# Substitutions in a nanobody designed against a BlaI/MecI/CopY family regulator

A phenylalanine in the N-terminal loop marked the site on the target, a BlaI/MecI/CopY family transcriptional regulator from Peptostreptococcaceae. The site also included several isoleucines and an acidic helix. All structures and binding outcomes described here came from computation, not measurement.

Target: MNFNIKRLPDGEFSIMKIIWGLNPPITTHDISQSSNFDVNLKPQTVLTILARLTEKGFLTSERKGKERLYTPIISEKEYLDIETGDFLHRYSGNSMGSLIKTLCNESKLTKQDLDDLKIWFSKKE

Starting nanobody: EVQLQASGGGLVQAGGSLRLSCAASGSIDGLVFMAWYRQSPGKERELVAKSLSRYTNYADSVKGRFTISNDAAKNTVDLQMNSLKPEDTAVYYCNAAVSGDSNGRGGAYGVWGQGTQVTVSS

Modelled complex:
Amino acid sequence: MNFNIKRLPDGEFSIMKIIWGLNPPITTHDISQSSNFDVNLKPQTVLTILARLTEKGFLTSERKGKERLYTPIISEKEYLDIETGDFLHRYSGNSMGSLIKTLCNESKLTKQDLDDLKIWFSKKE
Amino acid sequence: EVQLQASGGGLVQAGGSLRLSCAASGSIDGLVFMAWYRQSPGKERELVAKSLSRYTNYADSVKGRFTISNDAAKNTVDLQMNSLKPEDTAVYYCNAAVSGDSNGRGGAYGVWGQGTQVTVSS
Repeated sequence: MNFNIKRLPDGEFSIMKIIWGLNPPITTHDISQSSNFDVNLKPQTVLTILARLTEKGFLTSERKGKERLYTPIISEKEYLDIETGDFLHRYSGNSMGSLIKTLCNESKLTKQDLDDLKIWFSKKE
Repeated sequence: EVQLQASGGGLVQAGGSLRLSCAASGSIDGLVFMAWYRQSPGKERELVAKSLSRYTNYADSVKGRFTISNDAAKNTVDLQMNSLKPEDTAVYYCNAAVSGDSNGRGGAYGVWGQGTQVTVSS
């Protein structure tokens, strides 16, 4: 058997990102009130995305009156750790040191990120 | 529907090892994750180990001693328990999350296997 958690398309990821920032249970109204919500998304498109996320196993849903209530069952940390691991797996055999140097040189890492990495590496000793 | 069958519990001396196995059957194409929980007398059920895609997570108390592994050919998720301590004594439960169609609680849902007793004597 293979556990089936799929990489989310950008539109679905954007909605999940909003959901992970809210307190469950979550309604479509709660999603539309988020400052990160794309106001150009039509309500039917949001409902289609939520149905897909539920089918993929990211959400449970429950009907309460005329509304559906959504609750995440995969955490943001779990999803992002999987995506990061999949990315690194595809780059297996490539220089990870080169990738880290590029992030540093492009100022993609904050000072806090660098301090955290120094601490982490010192513990590996 | 998915069904879980756990096995492999027993009595072992401190420092010993046991291997628990959880077999999944039925509509397993919808499995999202499988996990092991345990419940000691007088305590709430706690997560021991979780397998989700390539991601594994362990309770701090078992890191380095327990290993969760997936056998795709047997449709099992095993928990290898090494360096067992008396505080590992508990009923161990296999758990799975299953994806599905959206509609109330009929979307994603959880399934539990039977508990298997693990007793570690000092």

Numbering is sequential along each chain, and residues belong to the binder unless assigned to the target. In the starting design, which served as the first lead, CDR1 lay against target Met1 and Phe3, while CDR2 met the helix bearing target Glu78, Asp81, Ile82 and Asp86.

(1) The first mutant changed Lys50 to Arg and Ser102 to Gly. Lys50 in CDR2 had formed a salt bridge with target Glu78, while Ser102 in CDR3 had no stable partner. Predicted binding was reduced, and the lead was kept. The mutant could not be placed reliably, so its contacts offered no explanation.

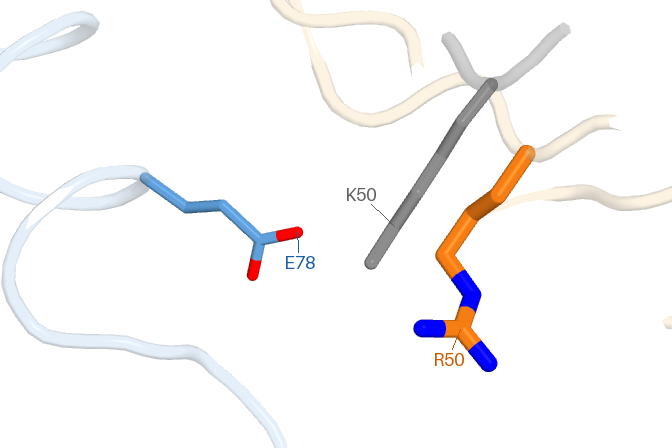
Lys50 to Arg beside target Glu78, with the old side chain gray, the new one orange and target residues blue. Only one of the repeated predictions is pictured each time, with dashes for its possible hydrogen bonds; the text counts only contacts that most of the models share.

(2) Leu52 to Ile in CDR2 was paired with Ser99 to Leu in CDR3. Leu52 had rested against target Ile5, Ile74, Glu78 and Ile82, and Ser99 had grazed target Glu55, Lys56 and Gly57. The pair was predicted to improve binding and was carried forward. Ile52 kept target Ile74 and Ile82, Leu99 made only light contact, and Ala108 reached target Ile73. Adjusted hydrophobic packing may have helped, though neither substitution was isolated.

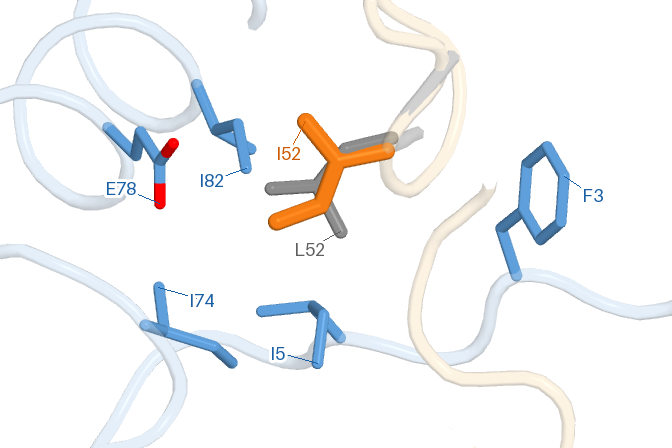
Leu52 to Ile among target Phe3, Ile5, Ile74, Glu78 and Ile82.

(3) Lys50 to Tyr replaced the salt-bridge partner of target Glu78, and Ala108 to Gln replaced a CDR3 contact with target Ile73. This mutant was far inferior to the current lead by the score. No dependable pose emerged, but tyrosine lacks the charge needed for that bridge.

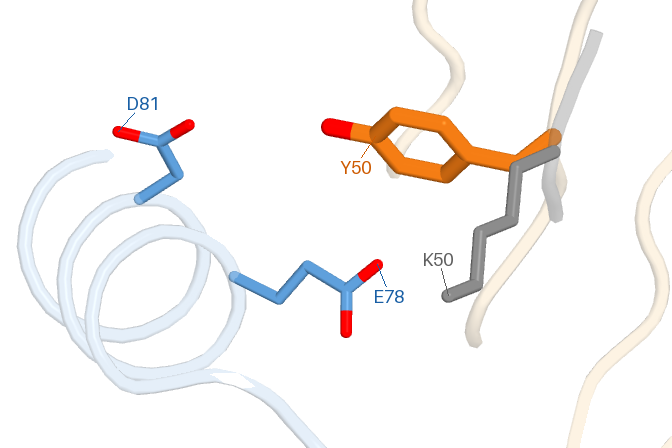
Lys50 to Tyr, overlaid on the earlier pose, near target Glu78 and Asp81.

(4) Ile28 to Leu and Gly30 to Asn altered CDR1 positions without stable contacts. Tyr55 to Ser removed a CDR2 ring that had engaged target Ile82, Gly85 and Asp86. Predicted binding was greatly improved, and this mutant became the current lead. Ser55 sat against target Glu78 and hydrogen-bonded to target Asp81, Asn30 hydrogen-bonded to target Asn4, and Leu28 brushed target Asn2. New polar contacts at both helix and loop plausibly contributed.

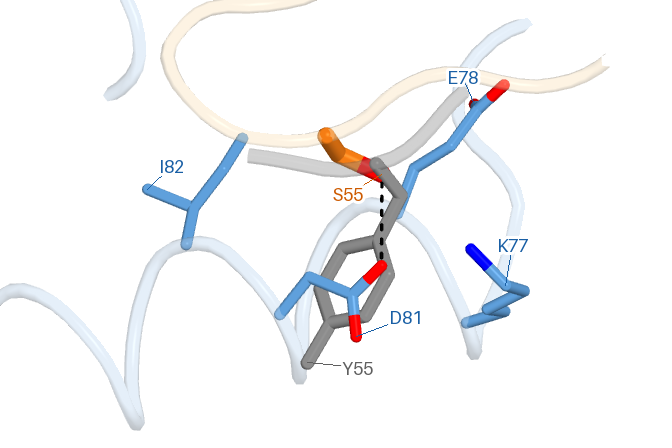
Tyr55 to Ser near target Glu78, Asp81 and Ile82, with the old binder overlaid on the new pose.

(5) Phe33 to Trp enlarged a CDR1 residue lying on target Ile73, and Ser55 to Gly removed the side chain facing target Asp81. The result was a much poorer predicted binder with an uncertain pose. Crowding by the indole or loss of the serine hydroxyl could have been responsible.

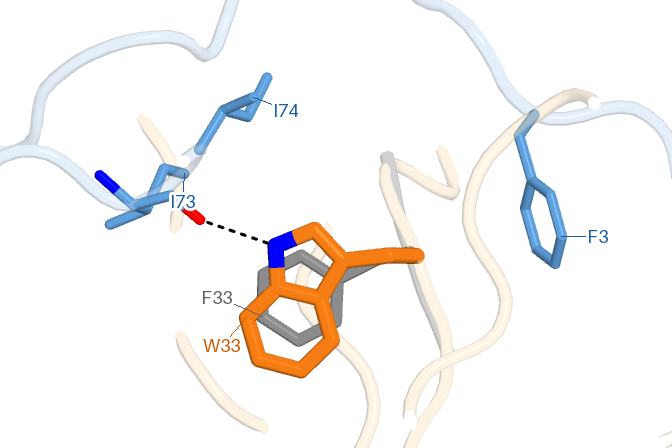
Phe33 to Trp beside target Phe3, Ile73 and Ile74.

(6) This mutant combined Leu31 to Ser, Ser55 to Arg and Gly107 to Leu. Leu31 in CDR1 had covered target Met1 and Phe3, Ser55 had bonded to target Asp81, and Gly107 in CDR3 had skimmed target Thr54. The set was predicted to impair binding severely. In a shifted pose, Ser31 kept only target Met1, Arg55 moved to target Ile82, and Leu107 met target Thr54. Positions 31 and 34 both lost target Phe3, which probably outweighed the new contacts.

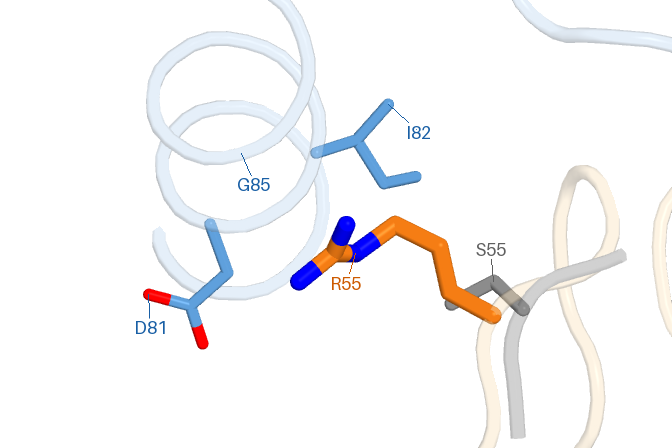
Ser55 to Arg near target Asp81, Ile82 and Gly85, with the old binder overlaid on the new pose.

(7) Val32 to Phe and Met34 to Tyr put two rings into CDR1, where Val32 had touched target Ile74 and Met34 had touched target Met1 and Phe3. Predicted binding was sharply reduced. No reliable complex was obtained, possibly because rigid rings did not fit spaces occupied by smaller side chains.

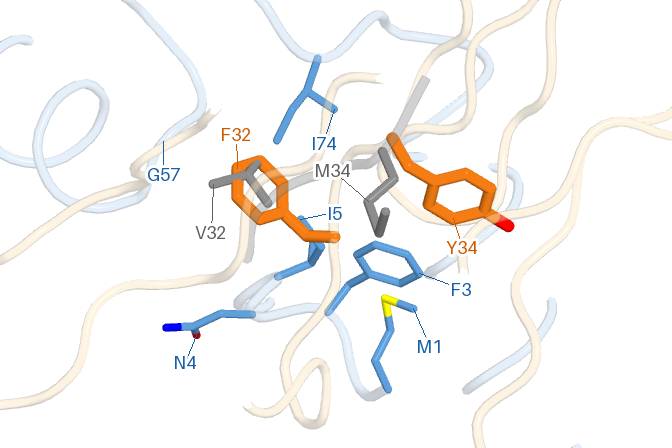
Val32 to Phe and Met34 to Tyr, overlaid on the earlier pose, near target Met1, Phe3 and Ile74.

(8) Phe33 to Asn removed the ring on target Ile73, and Gly107 to Asn added a side chain near target Thr54. By the score, the mutant was far inferior. Asn107 hydrogen-bonded to the backbone of target Ser61, but Asn33 scarcely reached target Ile73. The added bond apparently could not offset the lost hydrophobic packing.

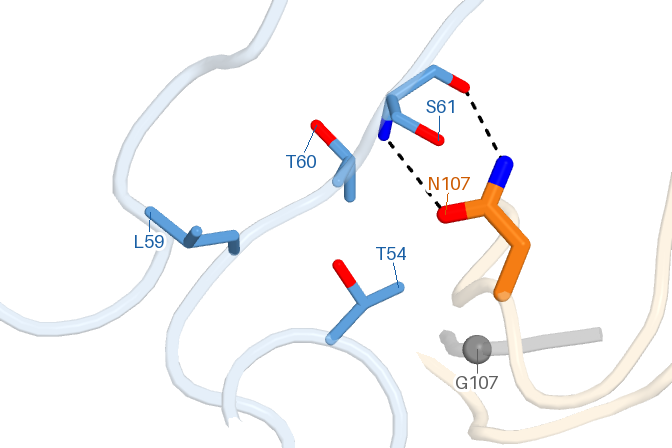
Gly107 to Asn beside target Thr54, Leu59, Thr60 and Ser61.

(9) Ser55 to Asn was combined with Leu99 to Phe. In the current lead, Ser55 met target Glu78 and Asp81, and Leu99 leaned on target Lys56. This was a far poorer predicted binder. Both replacements added bulk, but without a trustworthy pose the cause remained unclear.

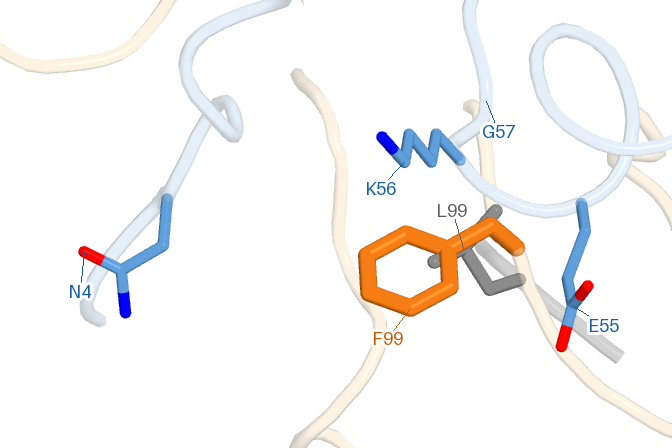
Leu99 to Phe near target Asn4, Glu55, Lys56 and Gly57.

(10) Met34 to Val, Ser55 to Trp and Leu99 to Glu altered the partners of target Met1 and Phe3, target Glu78 and Asp81, and target Lys56, respectively. Together they were predicted to impair binding greatly, and the pose was unresolved. Valine may have been too short, tryptophan too large, or glutamate repelled by target Glu55.

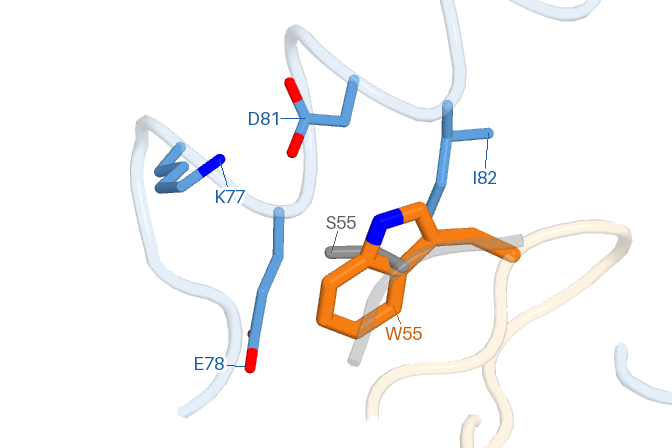
Ser55 to Trp beside target Lys77, Glu78, Asp81 and Ile82.

(11) Gly104 to Lys and Ala108 to Pro both fell in CDR3. Gly104 had no lasting contact, and Ala108 had lightly touched target Thr54, Thr60 and Ile73. The mutant was superior by the score and became the current lead. Pro108 settled against target Gly57, Thr60 and Ile73, while the backbones of Arg105 and Gly106 bonded to target Ser61. Proline may have steadied the loop along this target strand. Lys104 found no stable partner, though its contribution was not tested separately.

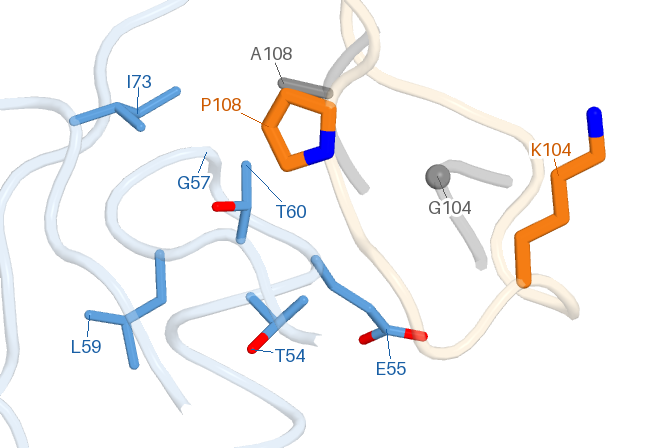
Ala108 to Pro and Gly104 to Lys, with target Thr54, Gly57, Thr60 and Ile73.

(12) Ile52 to Gln came with Ser102 to Thr and Gly106 to Leu. Ile52 had contacted target Ile5, Ile74, Glu78 and Ile82, Ser102 had grazed target Glu55, and Gly106 had bonded to target Ser61. Predicted binding was greatly reduced. Gln52 retained only target Ile74, Thr102 and Leu106 merely brushed target Glu55, and position 106 lost its backbone bond. A polar amide probably suited the isoleucine cluster poorly, and the lost bond may have added to the cost.

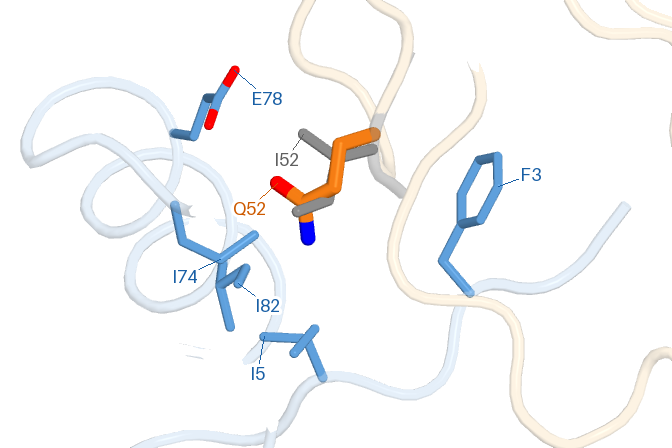
Ile52 to Gln among target Ile5, Ile74, Glu78 and Ile82.

(13) Ser53 to Lys changed a CDR2 residue touching target Ile82. Arg105 to Met changed one that lay against the like-charged target Arg68 and bonded to target Ser61. Predicted binding was essentially unchanged, and neither substitution was kept. Lys53 gained target Phe3 and a salt bridge to target Asp86, while Met105 preserved the backbone bond without the repulsion. Arg54, however, lost packing against target Asp81 and Ile82, perhaps cancelling these gains.

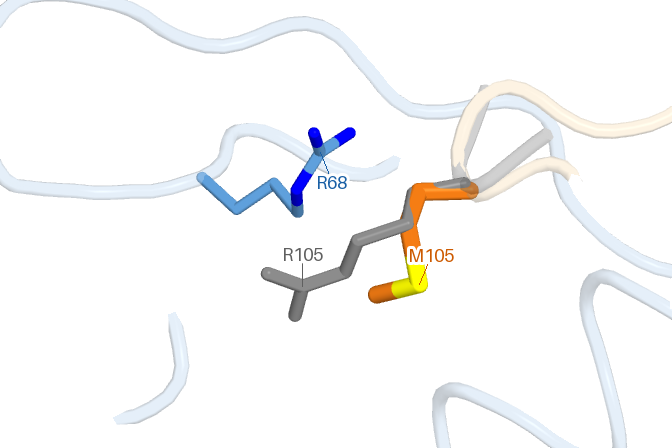
Arg105 to Met beside target Arg68.

(14) Ile52 to Glu altered the residue facing the target's isoleucine cluster, and Asn57 to Tyr replaced a CDR2 hydrogen-bond partner of target Lys77 and Glu78. A much poorer predicted binder resulted, with no credible pose. A carboxylate amid hydrophobic residues and beside target Glu78 was a likely liability, although the tyrosine may also have mattered.

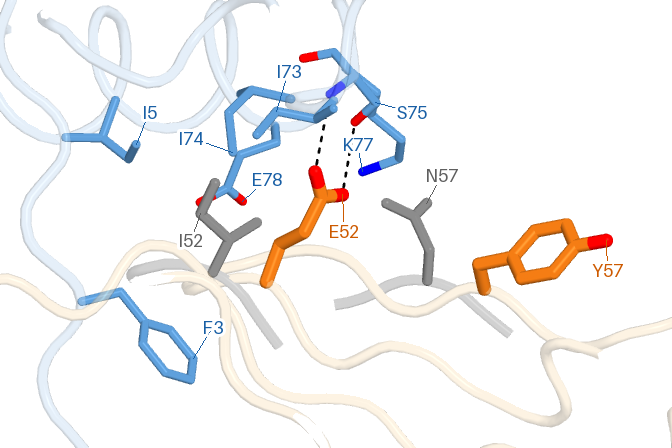
Ile52 to Glu and Asn57 to Tyr near target Ile5, Ile74, Lys77 and Glu78.

(15) Arg54 to Phe was paired with Pro108 to Trp. Arg54 in CDR2 had lain along the helix, salt-bridged to target Asp86, and Pro108 had contacted target Gly57, Thr60 and Ile73. The substitutions were predicted to impair binding strongly. The pose was uncertain, leaving lost charge pairing and excess bulk as possible causes.

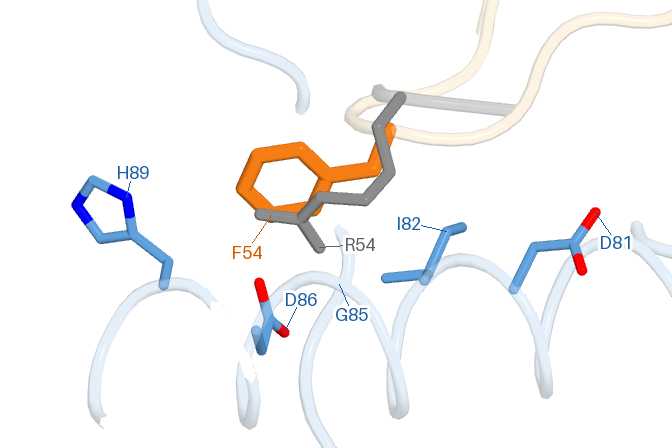
Arg54 to Phe near target Asp81, Ile82, Gly85, Asp86 and His89.

(16) Gly106 to Ala and Pro108 to Ala changed the backbone partner of target Ser61 and the ring against target Thr60 and Ile73. The mutant was far inferior by the score. Ala106 only grazed target Thr60, Ala108 held no stable contact, and both bonds to target Ser61 disappeared. The loop's fit probably depended on backbone geometry favored by glycine, proline or both.

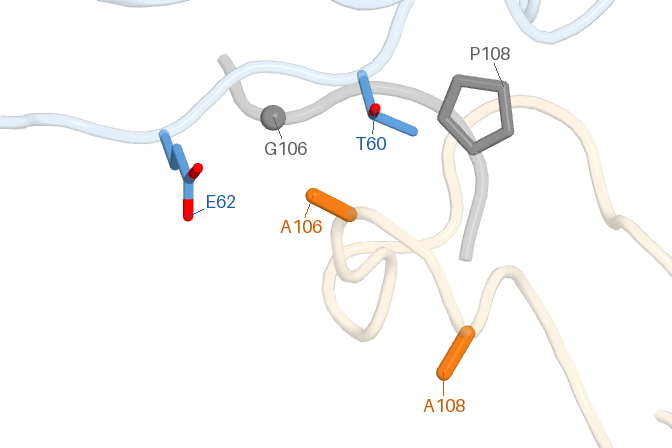
Gly106 to Ala and Pro108 to Ala near target Thr60 and Glu62, with the old binder overlaid on the new pose.

(17) Asn30 to Gly and Ser55 to Tyr restored two starting residues. In the current lead, Asn30 only brushed target Asn4, while Ser55 hydrogen-bonded to target Asp81. Predicted binding was much reduced. Tyr55 lay against target Lys77, Glu78 and Asp81 without that bond, and Met34 lost target Phe3. This suggested a preference for serine at the helix, although the two reversions were not separated.

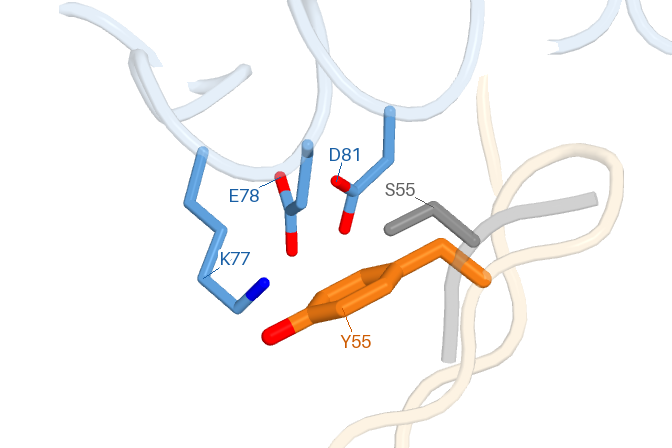
Ser55 to Tyr beside target Lys77, Glu78 and Asp81.

The best design overall was mutant 11, a far better predicted binder than the start, with a confidently modelled interface. It carried Ile28 to Leu, Gly30 to Asn, Leu52 to Ile, Tyr55 to Ser, Ser99 to Leu, Gly104 to Lys and Ala108 to Pro.

Final nanobody: EVQLQASGGGLVQAGGSLRLSCAASGSLDNLVFMAWYRQSPGKERELVAKSISRSTNYADSVKGRFTISNDAAKNTVDLQMNSLKPEDTAVYYCNAAVLGDSNKRGGPYGVWGQGTQVTVSS

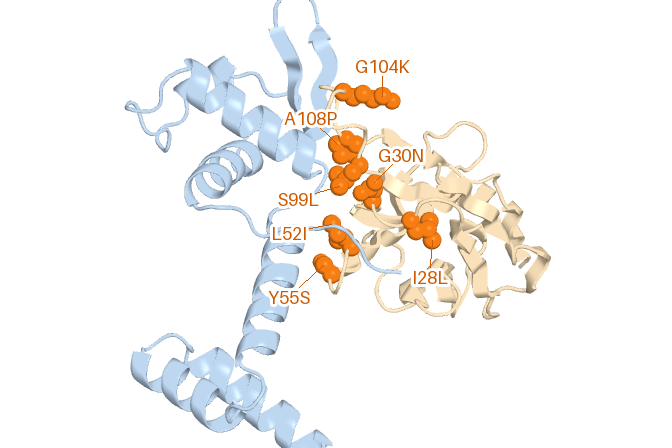
The final complex, with the target pale blue, the binder pale orange and side chains that differ from the start as orange spheres.

Because every mutant combined substitutions, preferences at single positions remained inferences. The predictions favored moderately sized hydrophobic residues at the center: Leu31 and Met34 on target Met1 and Phe3, Val32 on target Ile74, Phe33 on target Ile73, and Ile52 among target Ile5, Ile74 and Ile82. Along the acidic helix, they favored positive Lys50 and Arg54 opposite target Glu78 and Asp86, with small, polar Ser55 and Asn57 supplying hydrogen bonds. In CDR3, they favored Gly106 and Pro108, which lay along the strand at target Thr60 and Ser61. They disfavored mutants that put polar residues at positions 31, 33 or 52, introduced larger rings at existing contacts, removed either salt bridge, or replaced Ser55.